Sequential Substitutions in a Nanobody Against a VRR-NUC Domain-Containing Protein

The target was the VRR-NUC domain-containing protein from Hyphomicrobiales, and the binder was a nanobody. Both chains are numbered sequentially as shown, not by an antibody scheme.

Target sequence: MERTKETDIQRAICDYLALKGYFFWRQNTGGMFREGRYFSLPKYSMRGIPDIILIKGGRFIGIEVKNKTGKLSPHQADFARECVKNGGDYIVAKSIDDVQAAGL

Starting binder sequence: QVQLQESGGGLVQPGGSLRLSCSASGSSISTYPLGWYRQALGKQRELVANIDALGLEVYIDSVKGRFTISRDNAKNMVYLQMNSLKPEDTAVYFCNARKLGAPPGAPGIDYWGQGTQVTVSS

Modelled complex:
């Protein structure tokens, strides 16, 4: 196996965050797919929301999880920009090491 | 404690280029998200570009493709290369280093430089 799936990386990061005692949750950011069709998100739903969200020091911290070759989608890039512009924090993590290197 | 000092501002013609530098002293900024902000006369301070500890770059739409943020952790520096400058880029530019999850304005965790003036006029 040449690389770890993003869902495995997400779980590892969440386990680490839980062990450290951070306040966080996993965010479902996709549309609803049911009975062979796709349901769009409700009005005022935000696209590109990070996989993992923390509150620390009164601040929003978004963690987008990617495998080694993964890239931000246009919606994720837009979210990252708006997040930082509005005083939030945003990182792209491919491992627990990345989360630690960002100071968590 | 981190102290930030910007340099490289000045007067430039439209279409010109400037490179802003921000020197950090006191402590390493290697784990900090680093940013450039600007404030035009009579306007609120706005984000220009940000680079996190892992190298993710974020730009506002009006500067994307023209400006490049970079960091040199070994020298404790952050830079803003500004190309194809326009009169609307005229502002005081500020360097920022903020520890991940730092409360707004918190002493010792949210650092700002004094700013450097960039003026773009013919």
């Amino acid at each position: 196996m040449e690389r770890t799936k993003e869902t495995d990386i997400q779980r590892a990061i969440c386990d680490y965050l839980a062990l450290k005692g951070y306040f966080f949750w996993r965010q479902n950011t996709g549309g609803m797919f049911r009975e062979g069709r796709y349901f769009s998100l409700p009005k005022y739903s935000m696209r590109g929301i990070p996989d993992i969200i923390l509150i620390k020091g009164g601040r929003f911290i978004g963690i987008e999880v990617k495998n080694k070759t993964g890239k931000l989608s246009p919606h994720q890039a837009d979210f990252a920009r708006e997040c930082v512009k509005n005083g939030g924090d945003y990182i792209v993590a491919k491992s627990i090491d990345d989360v630690q290197a960002a100071g968590l | 404690q981190v102290q930030l000092q910007e340099s490289g501002g000045g007067l430039v013609q439209p279409g010109g280029s400037l490179r802003l530098s921000c020197s950090a002293s006191g402590s390493s900024i290697s784990t900090y998200p680093l940013g450039w902000y600007r404030q035009a006369l009579g306007k609120q301070r706005e984000l220009v570009a940000n680079i996190d500890a892992l190298g993710l770059e974020v730009y506002i739409d009006s500067v994307k493709g023209r400006f490049t943020i970079s960091r040199d952790n070994a020298k404790n520096m952050v830079y803003l290369q500004m190309n194809s400058l326009k009169p609307e880029d005229t502002a005081v530019y500020f360097c920022n280093a903020r520890k991940l999850g730092a409360p707004p304005g918190a002493p010792g965790i949210d650092y700002w430089g004094q700013g450097t003036q960039v003026t773009v006029s013919s």

Every structure and every effect on binding described here came from a structure prediction model; none was measured in a laboratory.

Trial 1. The substitutions Ser30 to Arg, in CDR1, and Gly108 to Asn, in CDR3, together probably improved binding, and the predicted gain was large. Neither original residue had a steady contact with the target, and Arg30 gained none. Asn108, however, placed its side chain in hydrogen bonds with both the backbone and the side chain of target Lys56. Glycine has no side chain to offer such bonds, which may account for much of the gain, although the trial did not separate the two changes. Both were carried into the template.

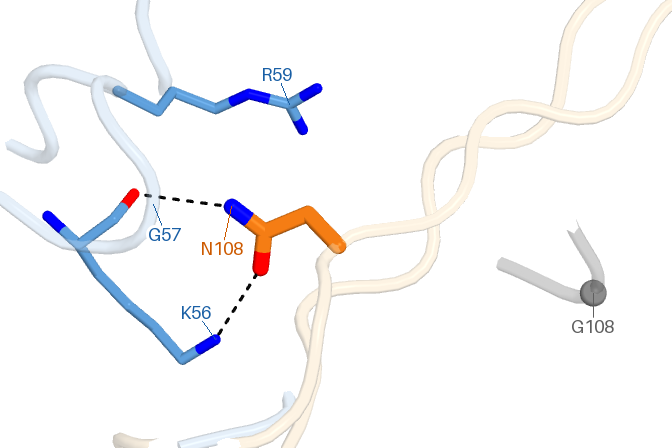
Close-up of Gly108 to Asn, with the old binder laid onto the new pose: the old residue is gray, the new side chain orange, and target residues Lys56, Gly57 and Arg59 blue. Only one of the repeated predictions is pictured each time, with dashes for its possible hydrogen bonds; a bond that most other predictions lack is treated as absent in the text.

Trial 2. Predicted binding affinity following Tyr32 to Ala, in CDR1, turned out higher. Neither the tyrosine nor the alanine had a steady contact with the target, so the position itself does not explain the result. Small changes appeared elsewhere: binder Thr31 packed against target Gly103, Leu100 reached Arg59, and the backbone of Pro104 hydrogen-bonded to Lys56. Whether these caused the gain is uncertain. Ala32 joined the template.

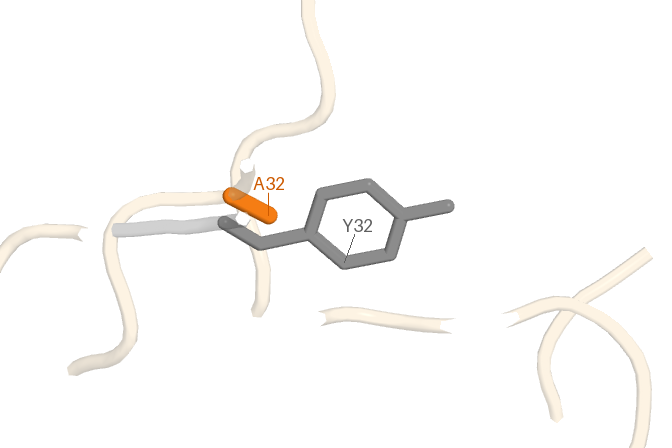
Close-up of Tyr32 to Ala, where no target residue lies close enough to be drawn.

Trial 3. Looking at Asp110 to Tyr, in CDR3, the predicted binding verdict was strongly unfavorable. In the template, Asp110 formed a salt bridge with target Arg59. Tyr110 still met that arginine, by packing and a hydrogen bond, but it carried no negative charge to pair with the positive one. That lost charge pairing is a likely reason for the drop. Binder Arg98 also lost its contacts with target Gly87. The template kept Asp110.

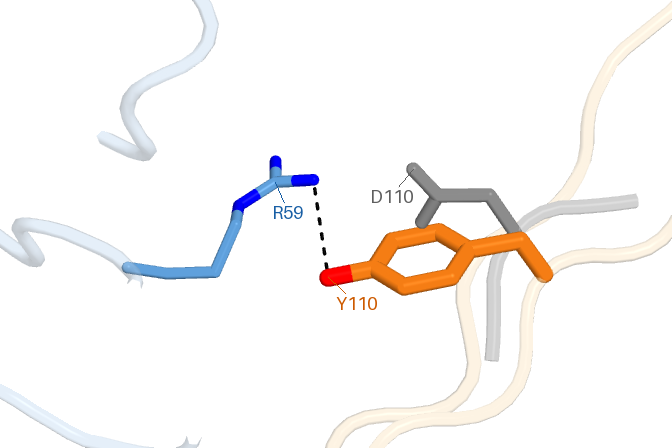
Close-up of Asp110 to Tyr, with target residue Arg59.

Trial 4. The substitutions Asp52 to Trp, in CDR2, and Pro104 to Arg, in CDR3, probably impaired binding, with a large predicted loss. Asp52 had made only light contact with target Tyr90 and Ile91. Pro104 had done more, packing on Gly21 and Tyr22 while its backbone hydrogen-bonded to Lys56. The model did not settle on a reliable placement for the double variant, so its new contacts cannot be read. Arg104 would have brought a positive charge near target Lys56, which may have contributed, but the two changes were not separated. Neither was kept.

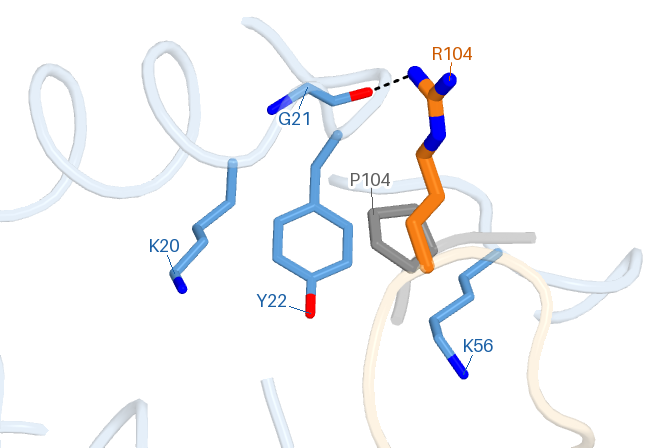
Close-up of Pro104 to Arg, with target residues Lys20, Gly21, Tyr22 and Lys56.

Trial 5. Predicted binding affinity following Leu100 to Glu and Pro103 to Trp, both in CDR3, turned out much lower. Leu100 had packed on target Arg59, Ile61 and Leu104, whereas Pro103 had only brushed Lys56. No trustworthy pose emerged for the variant. A charged glutamate is poorly suited to the nonpolar side chains of Ile61 and Leu104, which offers a plausible reason, though Trp103 may share the blame. The template was unchanged.

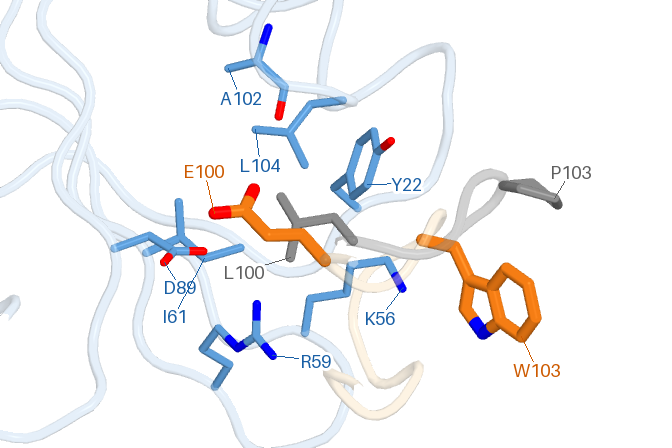
Close-up of Leu100 to Glu and Pro103 to Trp, with the variant laid onto the earlier design's pose and target residues Tyr22, Lys56, Arg59, Ile61, Asp89, Ala102 and Leu104.

Trial 6. Looking at Leu56 to Arg, in CDR2, the predicted binding verdict was strongly unfavorable. Leu56 had packed on target Tyr90; Arg56 packed on Leu72 instead. Contacts were also lost at a distance, including those of binder Leu54 with Asp98 and Leu100 with Arg59. Exchanging a nonpolar side chain for a charged one beside Leu72 probably cost more than the new packing returned. Leu56 stayed in the template.

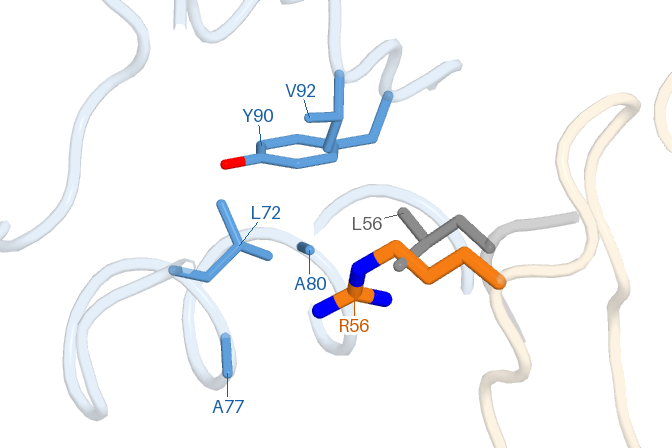
Close-up of Leu56 to Arg, with target residues Leu72, Ala77, Ala80, Tyr90 and Val92.

Trial 7. The substitutions Leu56 to Phe, in CDR2, and Gly101 to Ser, in CDR3, probably impaired binding, again with a large predicted loss. Phe56 actually touched more of the target than Leu56 had, packing on Leu72, Ala80, Tyr90 and Val92. Ser101 preserved the backbone hydrogen bond to Lys56 that Gly101 had made. The local contacts therefore do not explain the result. Elsewhere, the side chain of Arg98 lost its hydrogen bond to the backbone of target Gly88, and Leu100 lost Arg59. The added bulk may have disturbed these neighbors, but the trial cannot say which substitution did so. Both were dropped.

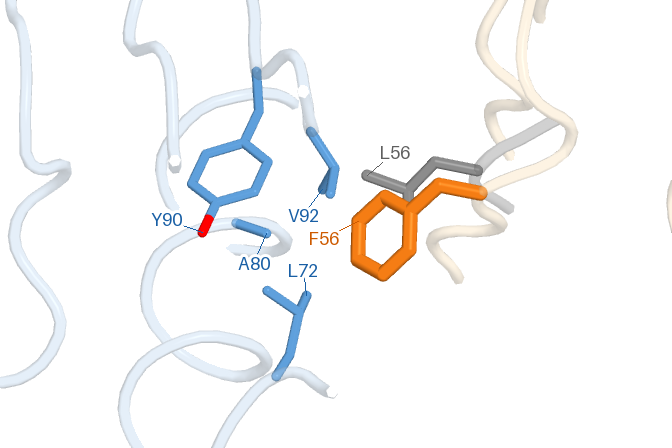
Close-up of Leu56 to Phe, with target residues Leu72, Ala80, Tyr90 and Val92.

Trial 8. Predicted binding affinity following Leu56 to Trp, in CDR2, and Arg98 to Trp, in CDR3, turned out much lower. Arg98 had been heavily engaged: it formed a salt bridge with target Asp89, hydrogen-bonded through its side chain to the backbone of Gly87 and Gly88, and packed on Arg59 despite their like charges. The variant's pose was too uncertain to interpret. Tryptophan is uncharged and cannot replace the salt bridge, a probable source of loss, although Trp56 changed at the same time. The template retained Leu56 and Arg98.

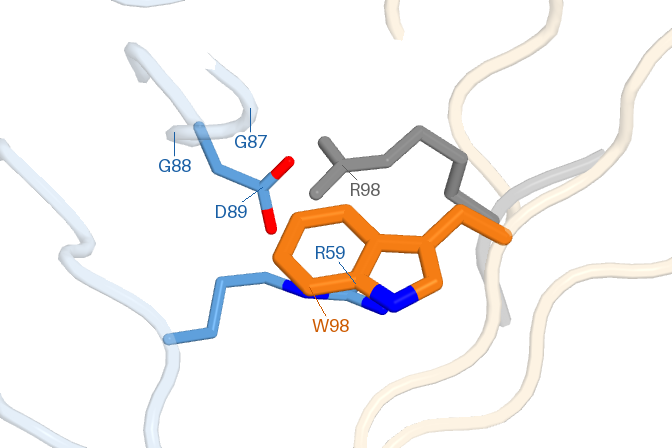
Close-up of Arg98 to Trp, with the variant laid onto the earlier design's pose and target residues Arg59, Gly87, Gly88 and Asp89.

Trial 9. Looking at Tyr59 to Phe, in CDR2, and Asn108 to Arg, in CDR3, the predicted binding verdict was strongly unfavorable. Tyr59 had made only slight contact with target Arg81. Asn108 had held Lys56 by hydrogen bonds and packed on Arg59. The model gave no dependable arrangement for the pair. Arg108 would set a positive charge near two others, Lys56 and Arg59, and repulsion is a reasonable suspicion, though the effects remain combined. The template did not change.

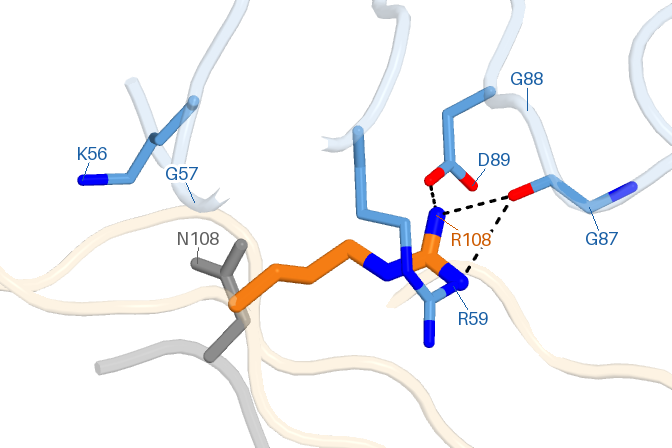
Close-up of Asn108 to Arg, with target residues Lys56, Gly57, Arg59, Gly87, Gly88 and Asp89.

Trial 10. The substitutions Asn50 to Leu and Ala53 to Trp, both in CDR2, probably impaired binding, and the predicted loss was large. Leu50 packed on target Val84 just as Asn50 had. Ala53 had lightly touched target Ala101 and Ala102, whereas Trp53 packed on Asp98. Binder Leu100 lost Arg59, and Arg98 lost its packing on Gly87. The much larger Trp53 may have shifted the surrounding contacts, but the two substitutions were not tested apart. Neither entered the template.

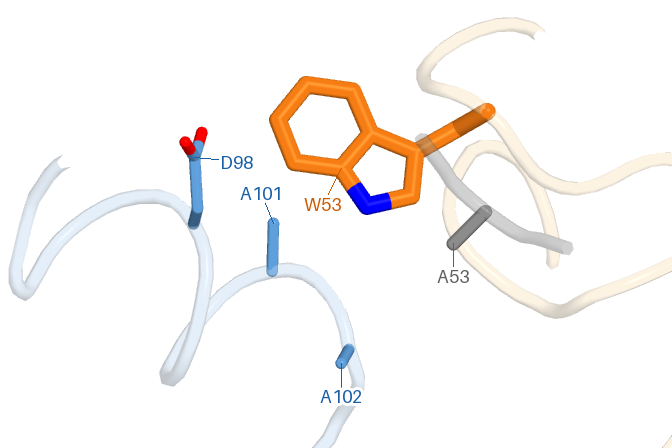
Close-up of Ala53 to Trp, with target residues Asp98, Ala101 and Ala102.

Trial 11. Predicted binding affinity following Leu54 to Lys, in CDR2, and Leu100 to Tyr, in CDR3, turned out much lower. On paper the new contacts looked richer. Lys54 added a salt bridge with target Asp98, while Tyr100 hydrogen-bonded to Asp89 and packed on a wider set of residues that included Ile61 and Leu104. The only listed loss was the packing of binder Val58 on Val84. These contacts do not explain so large a drop, nor do they show which substitution was responsible. The template kept both leucines.

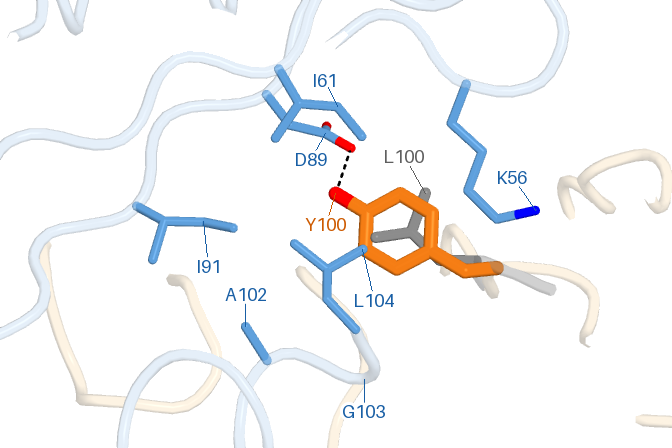
Close-up of Leu100 to Tyr, with target residues Lys56, Ile61, Asp89, Ile91, Ala102, Gly103 and Leu104.

Trial 12. Looking at Pro33 to Ser, in CDR1, and Val58 to Ile, in CDR2, the predicted binding verdict was favorable. Ser33 made the same light contact with target Asp89 as Pro33 had. Ile58 kept the packing of Val58 on Arg81 and Val84 and added Ala80. Its slightly larger nonpolar side chain may have helped, but the trial did not isolate it, and Thr31 and Leu100 each lost some packing elsewhere. Ser33 and Ile58 were both carried forward.

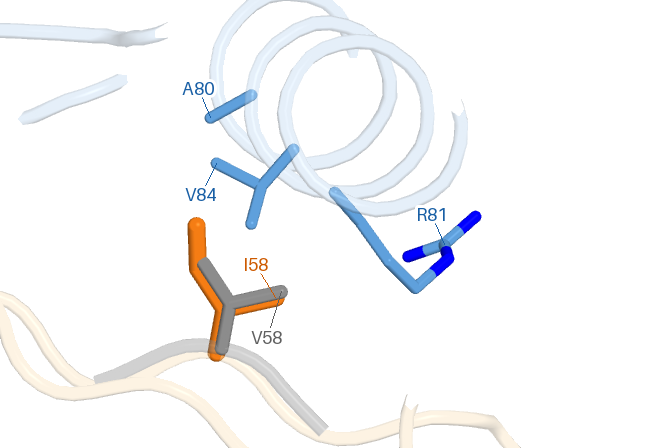
Close-up of Val58 to Ile, with target residues Ala80, Arg81 and Val84.

Trial 13. The substitutions Leu56 to Arg, in CDR2, and Ala102 to Val, in CDR3, probably impaired binding, according to the model. Arg56 gave up Tyr90 and packed on target Leu72 and Val92. Binder Ala102 had lightly touched Tyr22, Gly103 and Leu104; Val102 kept only Gly103. Placing a charged side chain against nonpolar Leu72 and Val92 is again a likely cost, consistent with the earlier trial of Arg56 alone, but a contribution from Val102 cannot be excluded. The template was retained.

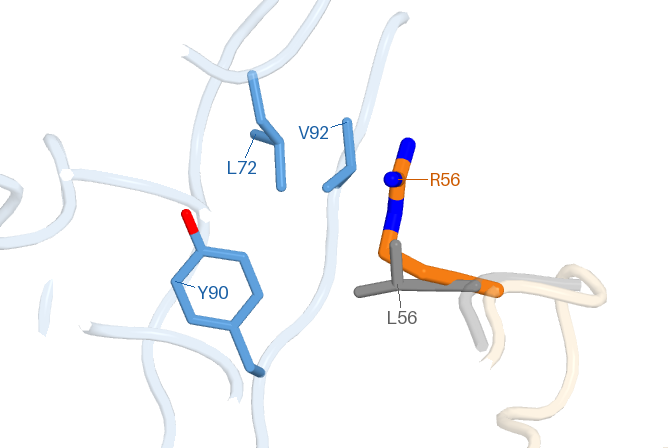
Close-up of Leu56 to Arg, with target residues Leu72, Tyr90 and Val92.

Trial 14. Predicted binding affinity following Ile58 to Val, in CDR2, turned out essentially unchanged. Val58 packed on target Arg81 but no longer on Ala80 or Val84. Both side chains are nonpolar and similar in size, which probably explains the tolerance. The result also cautions against crediting Ile58 alone with the gain seen when it arrived beside Ser33. Ile58 remained in the template.

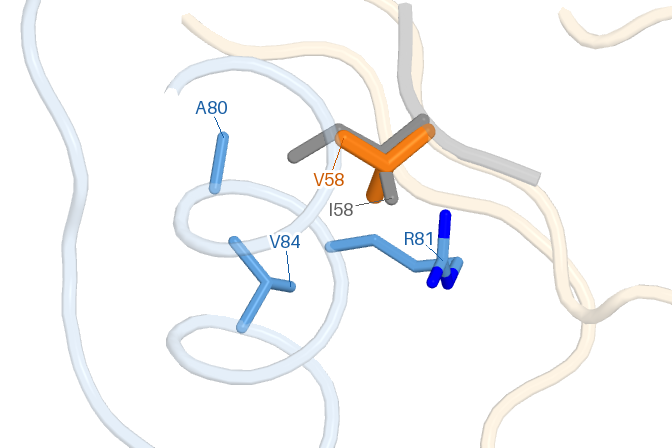
Close-up of Ile58 to Val, with target residues Ala80, Arg81 and Val84.

Trial 15. Looking at Ile58 to Val, in CDR2, and Asn108 to Gly, in CDR3, the predicted binding verdict was strongly unfavorable. Val58 still packed on target Arg81 and Val84. Gly108 lost both hydrogen bonds to Lys56, and the backbone bond from Gly101 to the same lysine vanished too. Since Ile58 to Val had been neutral by itself, the loss pointed to the missing Asn108 side chain. The template kept Asn108.

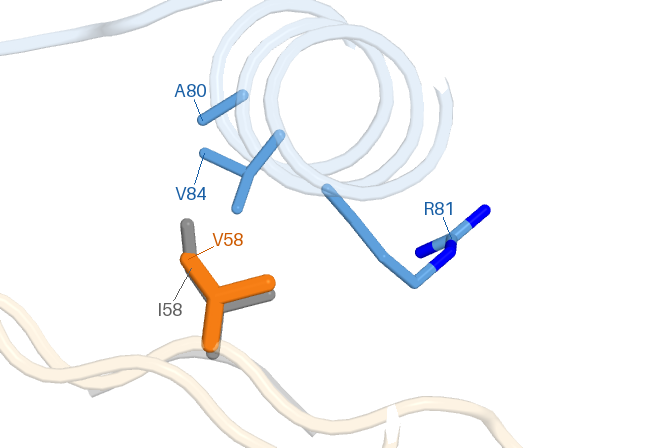
Close-up of Ile58 to Val, with target residues Ala80, Arg81 and Val84.

Trial 16. The substitution Pro104 to Trp, in CDR3, probably impaired binding in the model's estimate. Trp104 packed on the same target residues as Pro104, namely Lys20, Gly21 and Tyr22, and its side chain added a hydrogen bond to the backbone of Lys20. The backbone hydrogen bond from binder Gly101 to Lys56 was lost, however. The bulk of tryptophan may have displaced this part of the loop. Pro104 stayed in place.

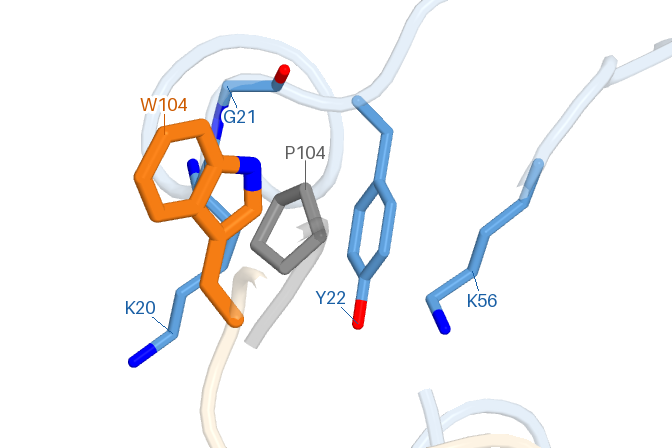
Close-up of Pro104 to Trp, with target residues Lys20, Gly21, Tyr22 and Lys56.

Trial 17. Predicted binding affinity following Leu56 to Met, in CDR2, turned out about the same. Met56 kept the packing on target Tyr90 and added Val92. Methionine is also nonpolar and not much larger than leucine, so it probably met the same need. With no predicted advantage, it was not carried forward.

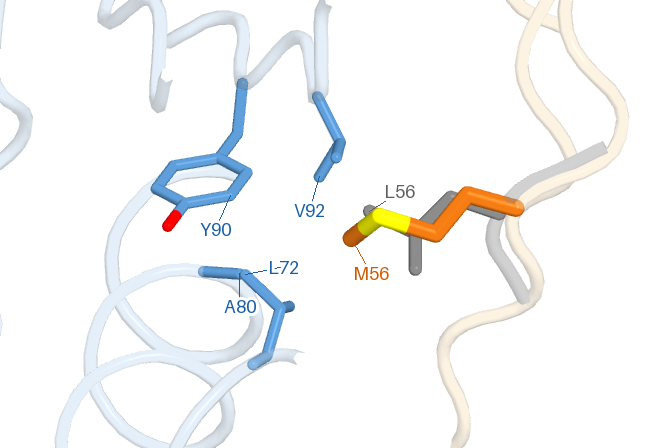
Close-up of Leu56 to Met, with target residues Leu72, Ala80, Tyr90 and Val92.

Trial 18. Looking at Leu100 to Phe, in CDR3, the predicted binding verdict was neutral. Phe100 held target Ile61 and Leu104 and also packed on Lys56, Asp89 and Gly103. Against this, Asn108 lost its hydrogen bond to the side chain of Lys56, while the backbones of Pro103 and Pro104 gained bonds to that residue. These gains and losses may have offset one another. Leu100 was kept.

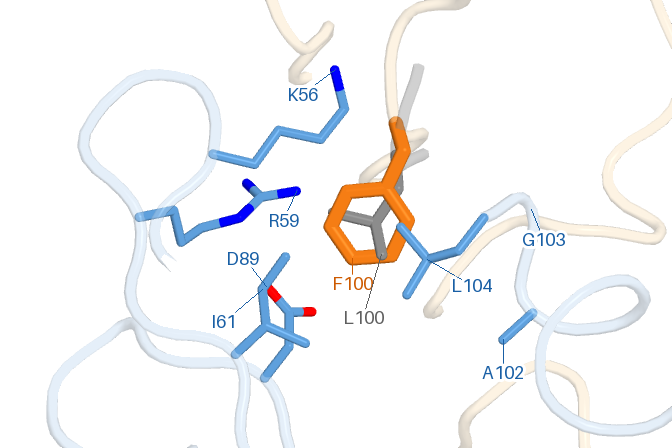
Close-up of Leu100 to Phe, with target residues Lys56, Arg59, Ile61, Asp89, Ala102, Gly103 and Leu104.

The best design overall was therefore the template established in trial 12. It carried Arg30, Ala32, Ser33, Ile58 and Asn108, and its predicted binding was far better than that of the starting design.

Final binder sequence: QVQLQESGGGLVQPGGSLRLSCSASGSSIRTASLGWYRQALGKQRELVANIDALGLEIYIDSVKGRFTISRDNAKNMVYLQMNSLKPEDTAVYFCNARKLGAPPGAPNIDYWGQGTQVTVSS

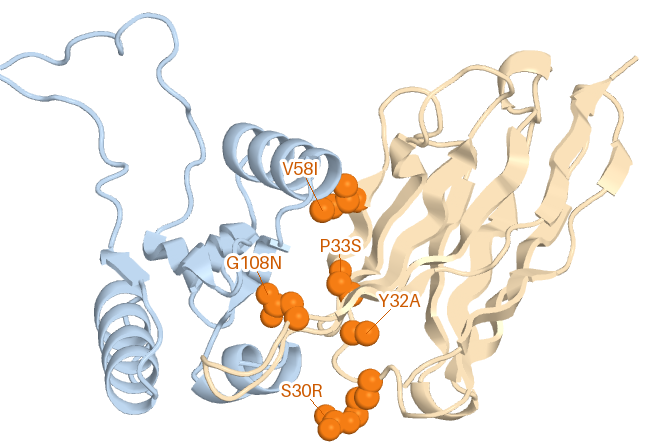
The whole final complex, with the target pale blue, the binder pale orange, and the side chains that differ from the start shown as orange spheres.

What this target wants from a binder

The predictions favored a polar, uncharged side chain at binder position 108, where Asn108 bonded to target Lys56. Its arrival accompanied a large gain, and its replacement by glycine, beside an otherwise neutral change, accompanied a large loss. Arginine there also fared badly, though in a pair.

Charge mattered around target Arg59 and Asp89. The predictions favored a negative side chain at position 110, facing Arg59; tyrosine alone was much worse. They also suggested keeping Arg98 for its salt bridge with Asp89, although its only replacement was tested alongside another substitution.

At position 56, near target Tyr90, a nonpolar side chain of moderate size was favored. Leucine and methionine were equivalent, and arginine was clearly harmful. Phenylalanine and tryptophan appeared only in poorly predicted pairs, so the case against aromatic bulk is suggestive. Position 58, beside Arg81, accepted either valine or isoleucine.

Position 100, against target Ile61 and Leu104, accepted leucine or phenylalanine. Glutamate and tyrosine fared much worse there, but each came with a second change. At position 104, proline was favored over tryptophan, and arginine also failed in a pair. Alanine was favored over tyrosine at position 32, for reasons the contacts do not reveal.

Above all, more contacts did not guarantee a better prediction. The advice is to preserve the polar and charged pairings, keep the nonpolar positions nonpolar, and be wary of added bulk even where it seems to fill space.